A surface that mixes oily side chains with charged groups and exposed backbone poses a chemical problem: a binder has to cover the apolar parts without leaving polar atoms stripped of water and unpaired. The target here, a lipocalin-like domain-containing protein from Flavobacteriales, presents such a site across its strands and adjoining loops. The binder is a nanobody (VHH). All complexes described are computed models, and all binding outcomes are predictions rather than measurements.

Target sequence: MKYLTTLIVLLVLNTDSNFDYKKLIGTWSRKSIANTKDTGVFIFKSDSTASFEVRKANTDNLIAGMTGPYSILKSKGILKVTMLGKEKTFKIIKLSQDTLTFTNVTENKEAQTFVRSK

Starting nanobody: QLQLVETGGGLVKPGGSLRLSCVVSGFLLSSYAMAWVRQAPGKELEWVSSIDSYSGFIYYEDSVKGRFTISTDNAKNTLYLQMSSLKPEDTAVYYCARVDFKDFDAISIHWGQGTQVTVSS

Structure prediction before any mutation:
């Protein structure tokens, strides 16, 4: 049946972002490649709060930090983070034990990759 | 258009107190992370404190915890640093800074002119 086949394909495409989202919980780090040598640290807690810290390269001194709510639309792999009253929307591209990759859905930017911190 | 103006510096004896102010214009202080950063002569810039005024999250560098207090008055578009128990090591130019996070990839920082704090006998 043509209608049933089309519906099945659409449902499969809508679930292609099938990650184990429990793995998001924890601490993730990334060195800035383009503009600075500083380290960005994302922290996702099970209470739906996220923190982002910027630490100076080679000394790990804290430069800045902020905290705000996050949410996940699991059916589409969409991560929303609100900090400083501003919501940012990302598409999760990869989520594994050791790797978190996402891209900004509202701007055509390269994906960002974080690695799990110890 | 964008301006950050620091005031309140000066000469103070060890153990003394000062309150620094930063009046901002061209943007709403509540829409950005704000920070105090200092530079002693011949030294690197050192982050002192930051505030996320939307959520009320506050961060202090370890050497100033318990001695310095960051705060804002959003109605006056003004950032404060209350400094107490001042030490000679706190001698520096203190800058007010606006911190922009560009999708958590890079940081843009806009600086004020700075205000001199000198802690000396």
């Amino acid at each position: 049946m043509k209608y049933l086949t089309t519906l099945i394909v659409l449902l499969v495409l809508n679930t292609d972002s099938n990650f184990d989202y429990k793995k998001l919980i924890g601490t993730w780090s990334r060195k800035s490649i383009a503009n600075t040598k500083d380290t960005g640290v994302f922290i996702f807690k099970s209470d739906s709060t996220a923190s982002f810290e910027v630490r100076k390269a080679n000394t790990d001194n804290l430069i800045a930090g902020m905290t705000g709510p996050y949410s996940i639309l699991k059916s589409k792999g969409i991560l929303k983070v609100t900090m400083l009253g501003k919501e940012k929307t990302f598409k999760i591209i990869k989520l594994s034990q050791d790797t978190l990759t996402f891209t900004n859905v509202t701007e055509n930017k390269e994906a960002q990759t974080f690695v799990r911190s110890k | 258009q964008l301006q950050l103006v620091e005031t309140g510096g000066g000469l103070v004896k060890p153990g003394g107190s000062l309150r620094l102010s930063c009046v901002v214009s061209g943007f709403l202080l509540s829409s950005y992370a704000m920070a105090w950063v200092r530079q002693a002569p011949g030294k690197e810039l050192e982050w002192v404190s930051s505030i996320d005024s939307y959520s009320g999250f506050i961060y202090y560098e370890d050497s100033v915890k318990g001695r310095f207090t960051i705060s804002t008055d959003n109605a006056k578009n003004t950032l404060y640093l209350q400094m107490s128990s001042l030490k000679p090591e706190d001698t520096a130019v203190y800058y007010c800074a606006r911190v922009d996070f560009k999708d958590f990839d890079a940081i843009s920082i806009h600086w004020g002119q700075g205000t001199q704090v000198t802690v000396s006998s």

Numbering runs sequentially along each chain and follows no antibody scheme. Each variant is built on and compared with the reference, the best design up to that point.

## Variant 1: position 59

The binder with tryptophan in place of Tyr59, in CDR2, is predicted to grip the target about as tightly as the starting design. Neither has a reliably modelled binding position, so contacts cannot explain the result. The start remains the reference.

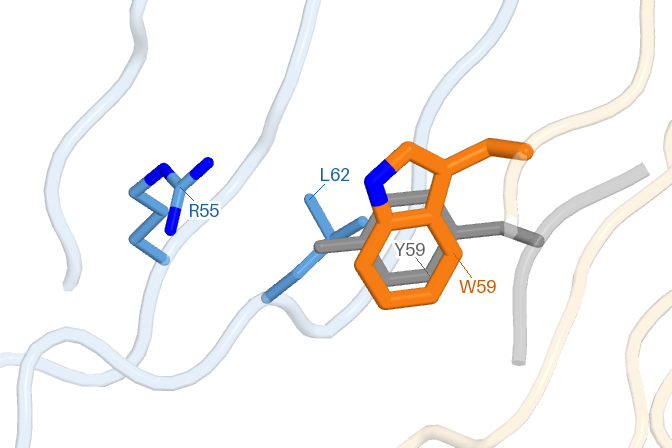
Tryptophan (new, orange) in place of Tyr59 (old, gray), with target Arg55 and Leu62 (blue). The close-ups each come from a single predicted structure, whose polar contacts are dashed; the text counts only contacts that most of the models share.

## Variant 2: positions 30, 52, 103 and 104

With isoleucine in place of Ser30 (CDR1), valine in place of Asp52 (CDR2), and glutamine and tyrosine in place of Asp103 and Phe104 (CDR3), predicted binding is weaker than for the reference. Neither design docks convincingly, and no single mutation can be blamed. The set is dropped.

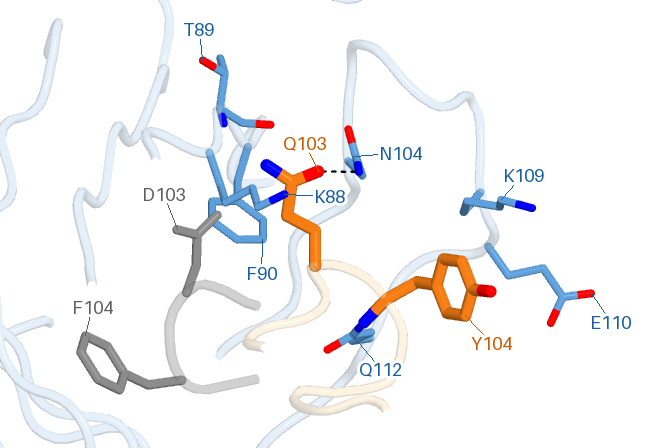
Glutamine and tyrosine in place of Asp103 and Phe104, with target Lys88, Phe90 and Lys109, the old binder overlaid on the new pose.

## Variant 3: position 33

Computed for leucine in place of Ala33, in CDR1: tighter binding to the target. The binder now takes up a defined position, with Leu33 resting against target Gly65. Glycine leaves the strand's backbone uncovered, and a longer apolar side chain plausibly helps this binder settle there. Leu33 enters the reference.

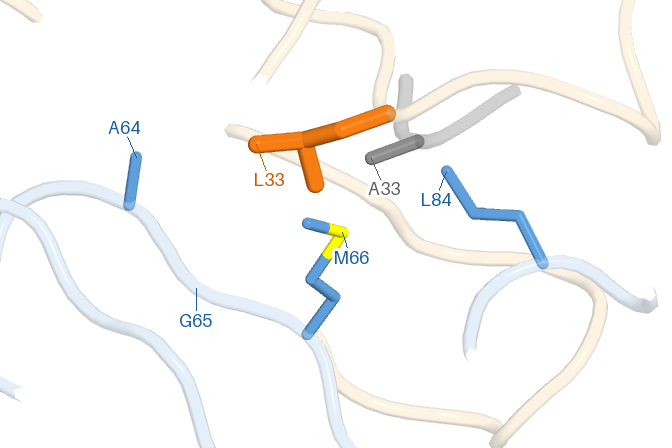
Leucine in place of Ala33, with target Ala64, Gly65, Met66 and Leu84.

## Variant 4: position 31

The binder receives tyrosine in place of Ser31, in CDR1. What follows for modelled binding is no net effect. Serine only grazes target Leu84 and Lys86, while tyrosine has a backbone hydrogen bond with Lys86. The ring apparently adds little, and Ser31 stays.

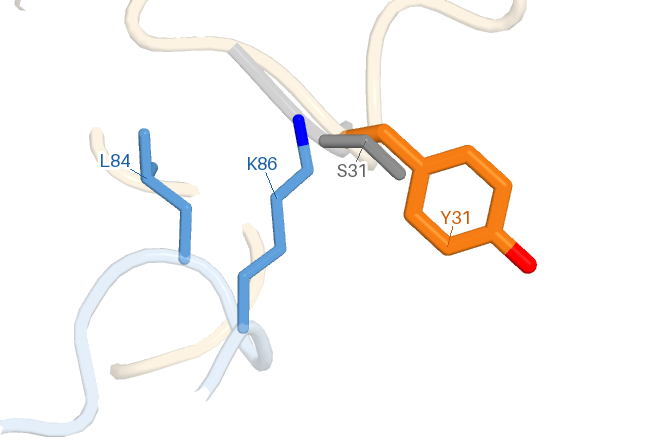
Tyrosine in place of Ser31, with target Leu84 and Lys86.

## Variant 5: position 54

The form with phenylalanine in place of Tyr54, in CDR2, is expected to hold the target about as tightly as the reference. Both rings lie against target Leu84 and Gly85, which suggests that the hydroxyl is dispensable. Binder Ile107 gains contact with target Val54 without evident benefit. Tyr54 is retained.

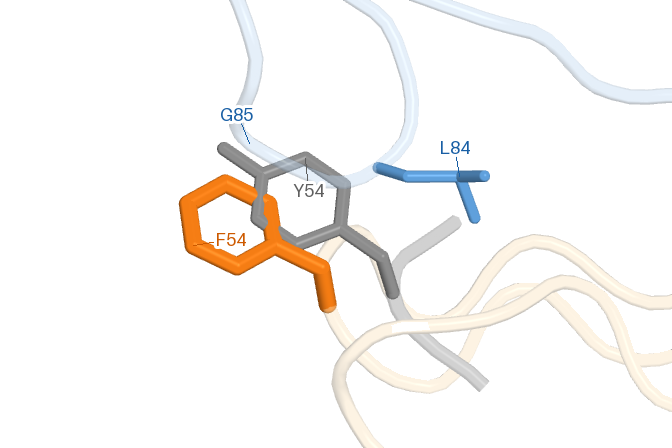
Phenylalanine in place of Tyr54, with target Leu84 and Gly85.

## Variant 6: positions 31, 102, 103 and 106

With lysine in place of Ser31 in CDR1, plus tyrosines in place of Lys102 and Asp103 and tryptophan in place of Ala106 in CDR3, computed binding is weaker than for the reference. The variant cannot be placed reliably and is set aside.

Of the replaced residues, Asp103 does the most in the reference. Although close to the like charge of target Glu107, it forms a salt bridge with Lys88, a hydrogen bond with Asn104 and a backbone hydrogen bond with Gln112. Binder Lys102 and Ala106 make no lasting contact. Losing the aspartate's network is a likely cost, though the mutation is not tested alone.

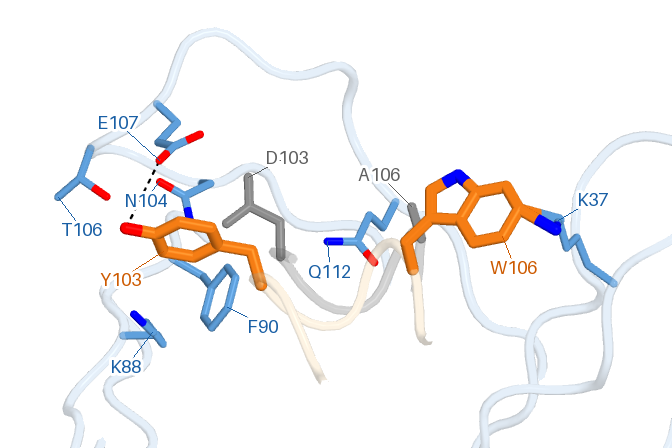
Tyrosine and tryptophan in place of Asp103 and Ala106, with target Lys37, Lys88, Asn104 and Glu107.

## Variant 7: position 54

Computed for arginine in place of Tyr54: weaker binding to the target. The tyrosine covers target Leu84 and Gly85, whereas the arginine variant has no dependable binding position. A flexible, charged side chain is probably a poor substitute for a ring on this uncharged patch of loop. Tyr54 stays.

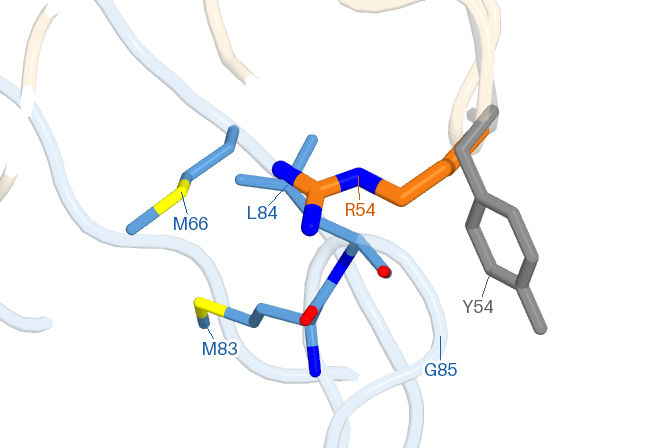
Arginine in place of Tyr54, overlaid on the earlier pose, with target Met83, Leu84 and Gly85.

## Variant 8: position 55

The binder takes arginine in place of Ser55, in CDR2. The predicted consequence is impaired binding. Serine just brushes target Thr67, and with arginine the modelled complex becomes uncertain. This part of the loop may not accommodate a long, charged side chain. The reference is unchanged.

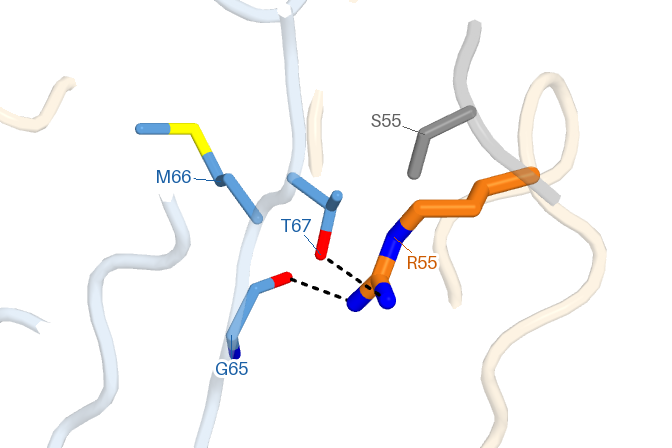
Arginine in place of Ser55, with target Gly65, Met66 and Thr67.

## Variant 9: position 59

The binder carrying isoleucine in place of Tyr59 is predicted to grip the target more tightly. Tyrosine contacts target Leu62 and Ile63; isoleucine keeps Leu62 and moves onto Ala64 and Gly65. Other contacts appear too: binder Leu33 meets target Ala64, binder Phe57 meets Met66, and binder Ile107 meets Val54. The compact, branched side chain seems to let the binder sit closer to the strand. Ile59 is carried forward.

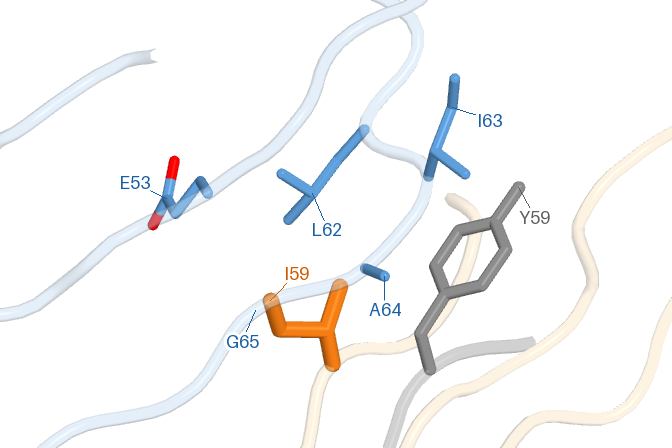
Isoleucine in place of Tyr59, with target Leu62, Ile63, Ala64 and Gly65.

## Variant 10: positions 33, 50, 52 and 104

With tyrosine in place of Leu33 (CDR1), histidine and phenylalanine in place of Ser50 and Asp52 (CDR2), and histidine in place of Phe104 (CDR3), predicted binding is far weaker than for the reference. No trustworthy complex emerges, and the set is discarded.

In the reference, binder Phe104 nestles among target Phe42, Phe52, Met66, Met83, Lys88 and Phe90, a largely oily pocket that should suit polar histidine less well. The other mutations add bulk against target Ala64 through Thr67 and remove the aspartate that hydrogen-bonds to the Thr67 backbone. Any of these could contribute.

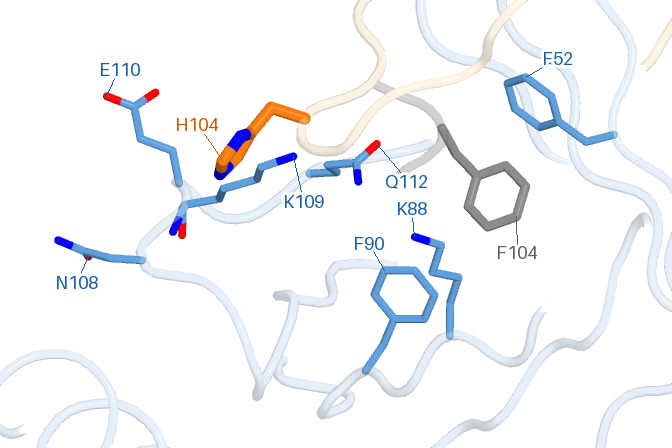
Histidine in place of Phe104, overlaid on the earlier pose, with target Phe52, Lys88 and Phe90.

## Variant 11: position 31

Computed for tryptophan in place of Ser31: weaker binding. The backbone hydrogen bond with target Lys86, which serine makes in this reference, survives. However, binder Asp52 loses its bond to the target Thr67 backbone, and binder Ile107 leaves target Ile33. Since tyrosine was tolerated earlier, the still larger indole may be enough to shift the binder. Ser31 stays.

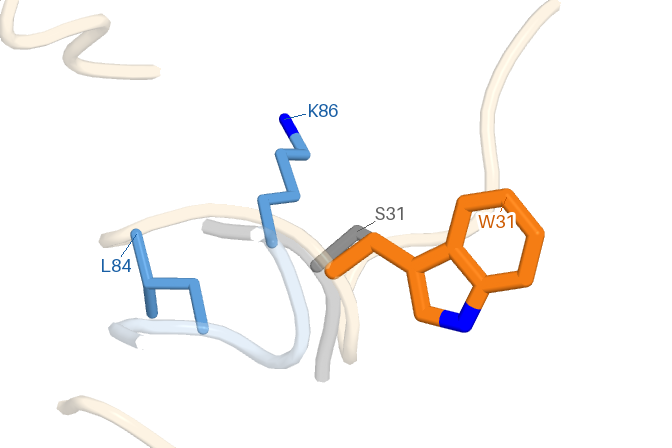
Tryptophan in place of Ser31, with target Leu84 and Lys86.

## Variant 12: position 57

The binder is given leucine in place of Phe57, in CDR2. Modelled binding shows no net change. Leucine covers target Gly65, Met66 and Thr67 as the ring does, so apolar bulk appears sufficient. Elsewhere, binder Asp103 gains packing against target Asn104, while binder Leu33 loses Ala64 and Gly65, and binder Phe101 loses Ala64. Phe57 is retained.

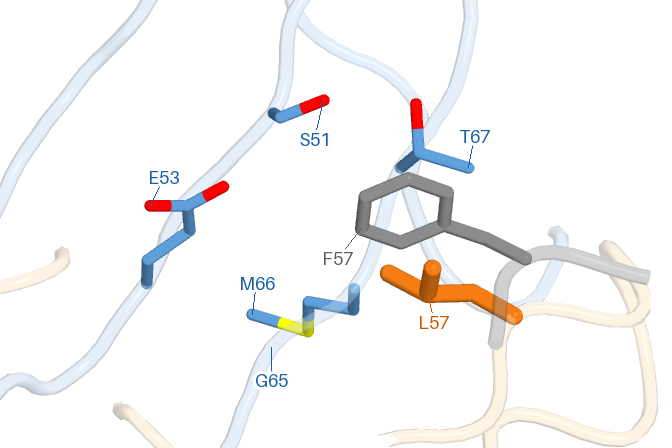
Leucine in place of Phe57, with target Gly65, Met66 and Thr67.

## Variant 13: position 33

The form with alanine in place of Leu33 is predicted to hold the target more tightly. Leucine presses on target Ala64 and Gly65, while alanine only skims Gly65 and Leu84. Binder Phe104 now reaches target Val81, although binder Trp47, Ile59 and Ile107 lose contact with target Ala64, Gly65 and Ile33, respectively.

This reverses variant 3, and the only difference in background is Ile59. Leucine may help seat a binder that carries Tyr59 yet hinder the best fit once isoleucine is there. Ala33 returns to the reference.

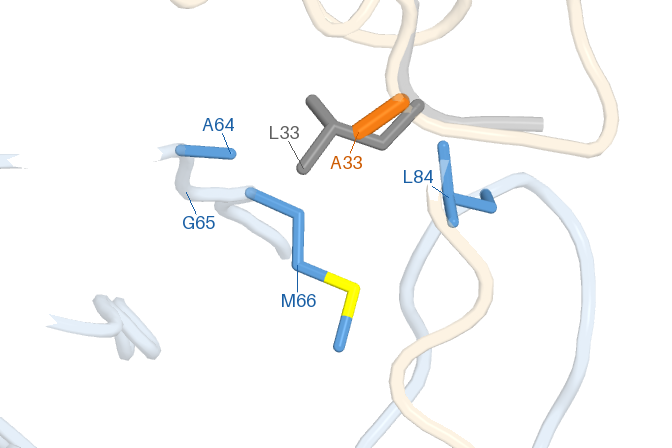
Alanine in place of Leu33, with target Ala64, Gly65 and Leu84.

## Variant 14: positions 30, 55, 107 and 108

With isoleucine in place of Ser30 (CDR1), glycine in place of Ser55 (CDR2), and leucine and isoleucine in place of Ile107 and Ser108 (CDR3), computed binding is stronger than for the reference. Leu107 keeps the contact with target Val54 and adds a backbone hydrogen bond with Asn35, which binder Ile108 now touches lightly. Position 30 still only grazes target Leu84, and Gly55 eases off Thr67.

Binder Phe57 also reaches target Glu53, and binder Asp105 gains a salt bridge with Lys109, while binder Asp103 loses packing against Lys88. Better anchoring of CDR3 is a reasonable explanation, but no mutation can be credited alone. All four are carried forward.

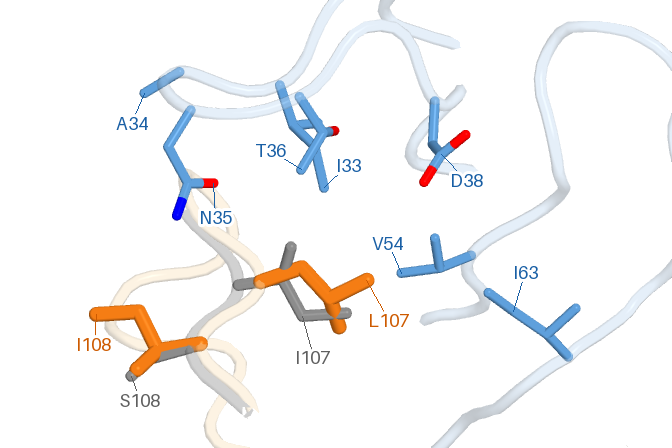
Leucine and isoleucine in place of Ile107 and Ser108, with target Ile33, Asn35 and Val54.

## Variant 15: position 57

Computed for asparagine in place of Phe57: far weaker binding. The ring's spread over target Glu53, Gly65, Met66 and Thr67 gives way to a hydrogen bond with Thr67, and binder Leu107 loses its bond to target Asn35. Given that leucine was tolerated, the likely problem is lost apolar cover, which a hydrogen bond competing with water does not repay. Phe57 stays.

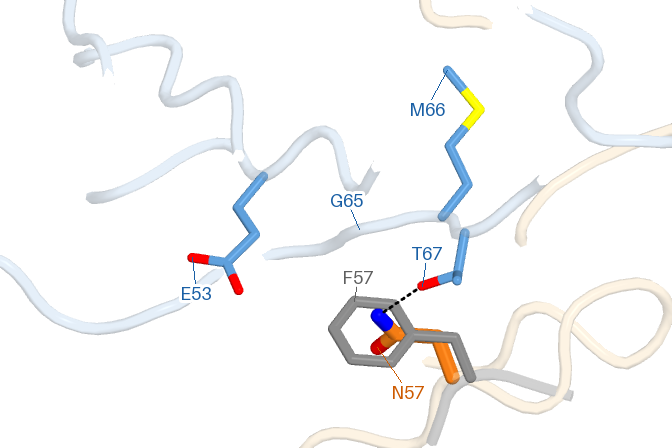
Asparagine in place of Phe57, with target Glu53, Gly65, Met66 and Thr67.

## Variant 16: position 54

The binder receives tryptophan in place of Tyr54. What follows for predicted binding is no net effect. The indole keeps target Leu84 and Gly85 and extends to Pro69, Thr82 and Met83. The wider footprint brings no advantage, perhaps because any aromatic ring covers the part that matters. Tyr54 is retained.

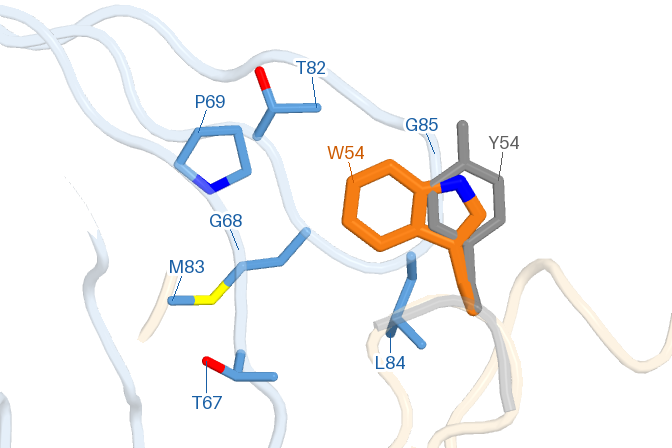
Tryptophan in place of Tyr54, with target Pro69, Thr82, Met83, Leu84 and Gly85.

## Variant 17: position 99

The binder with methionine in place of Val99, in CDR3, is expected to grip the target less tightly. Methionine lies against target Ala64, which valine hardly reaches, and binder Asp103 regains packing against Lys88. But binder Ser50 loses Ala64, Asp105 its salt bridge with target Lys109, and Leu107 its bond with target Asn35. The longer side chain may displace its neighbours. Val99 stays.

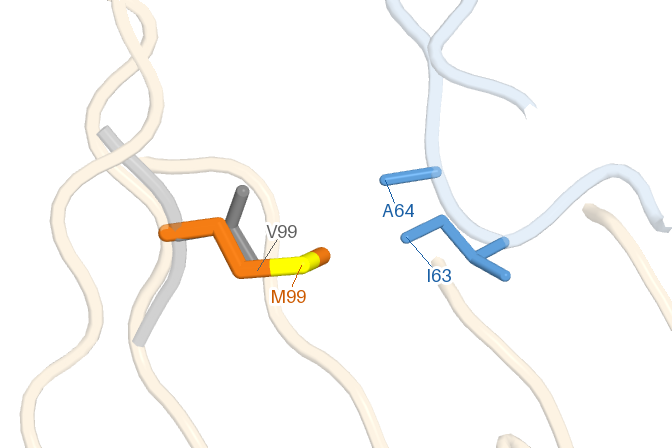
Methionine in place of Val99, with target Ile63 and Ala64.

## The best design and its interface

Variant 14 is the best of the series, with far better predicted binding than the start and a confidently modelled interface. It differs from the start by Ile30, Gly55, Ile59, Leu107 and Ile108.

Final nanobody: QLQLVETGGGLVKPGGSLRLSCVVSGFLLISYAMAWVRQAPGKELEWVSSIDSYGGFIIYEDSVKGRFTISTDNAKNTLYLQMSSLKPEDTAVYYCARVDFKDFDALIIHWGQGTQVTVSS

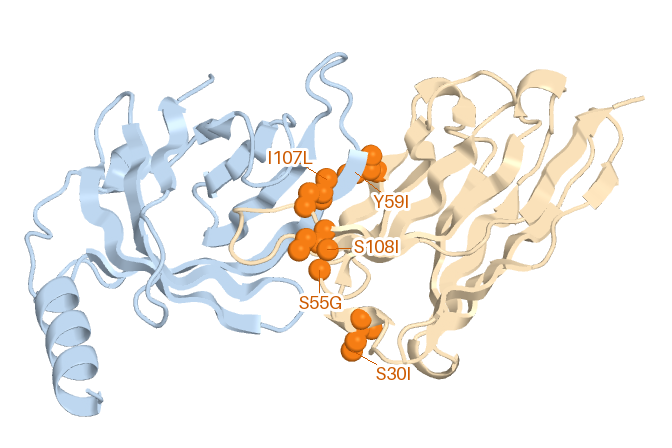
The whole final complex, with the target pale blue, the binder pale orange and side chains that differ from the start as orange spheres.

The predictions favor a binder that covers the target's Leu62 to Thr67 stretch with well-fitted, mostly apolar side chains. In CDR2, that means isoleucine at 59 and phenylalanine or leucine at 57, supported by Ser50 and framework Trp47. Binder Asp52 bonds to the target Thr67 backbone, and an aromatic ring at 54 covers target Leu84 and Gly85.

In CDR3, the favored design sets Phe104 in the target's phenylalanine- and methionine-rich pocket, Phe101 across target Phe52, Val54 and Ala64 to Met66, and Leu107 against Val54. Binder Asp103 pairs with target Lys88 and Lys109, and binder Asp105 with Lys109, while backbone hydrogen bonds hold the loop to target Ala34 and Asn35. These roles rest on modelled contacts and, for some, grouped mutations, so they are less certain than those tested singly.

The predictions disfavor arginine at binder position 54 or 55, a small polar residue at 57, tryptophan at 31 and methionine at 99. Position 33 depends on context, with alanine preferred once Ile59 is present. Added bulk is best avoided wherever it costs the binder hydrogen bonds and salt bridges elsewhere.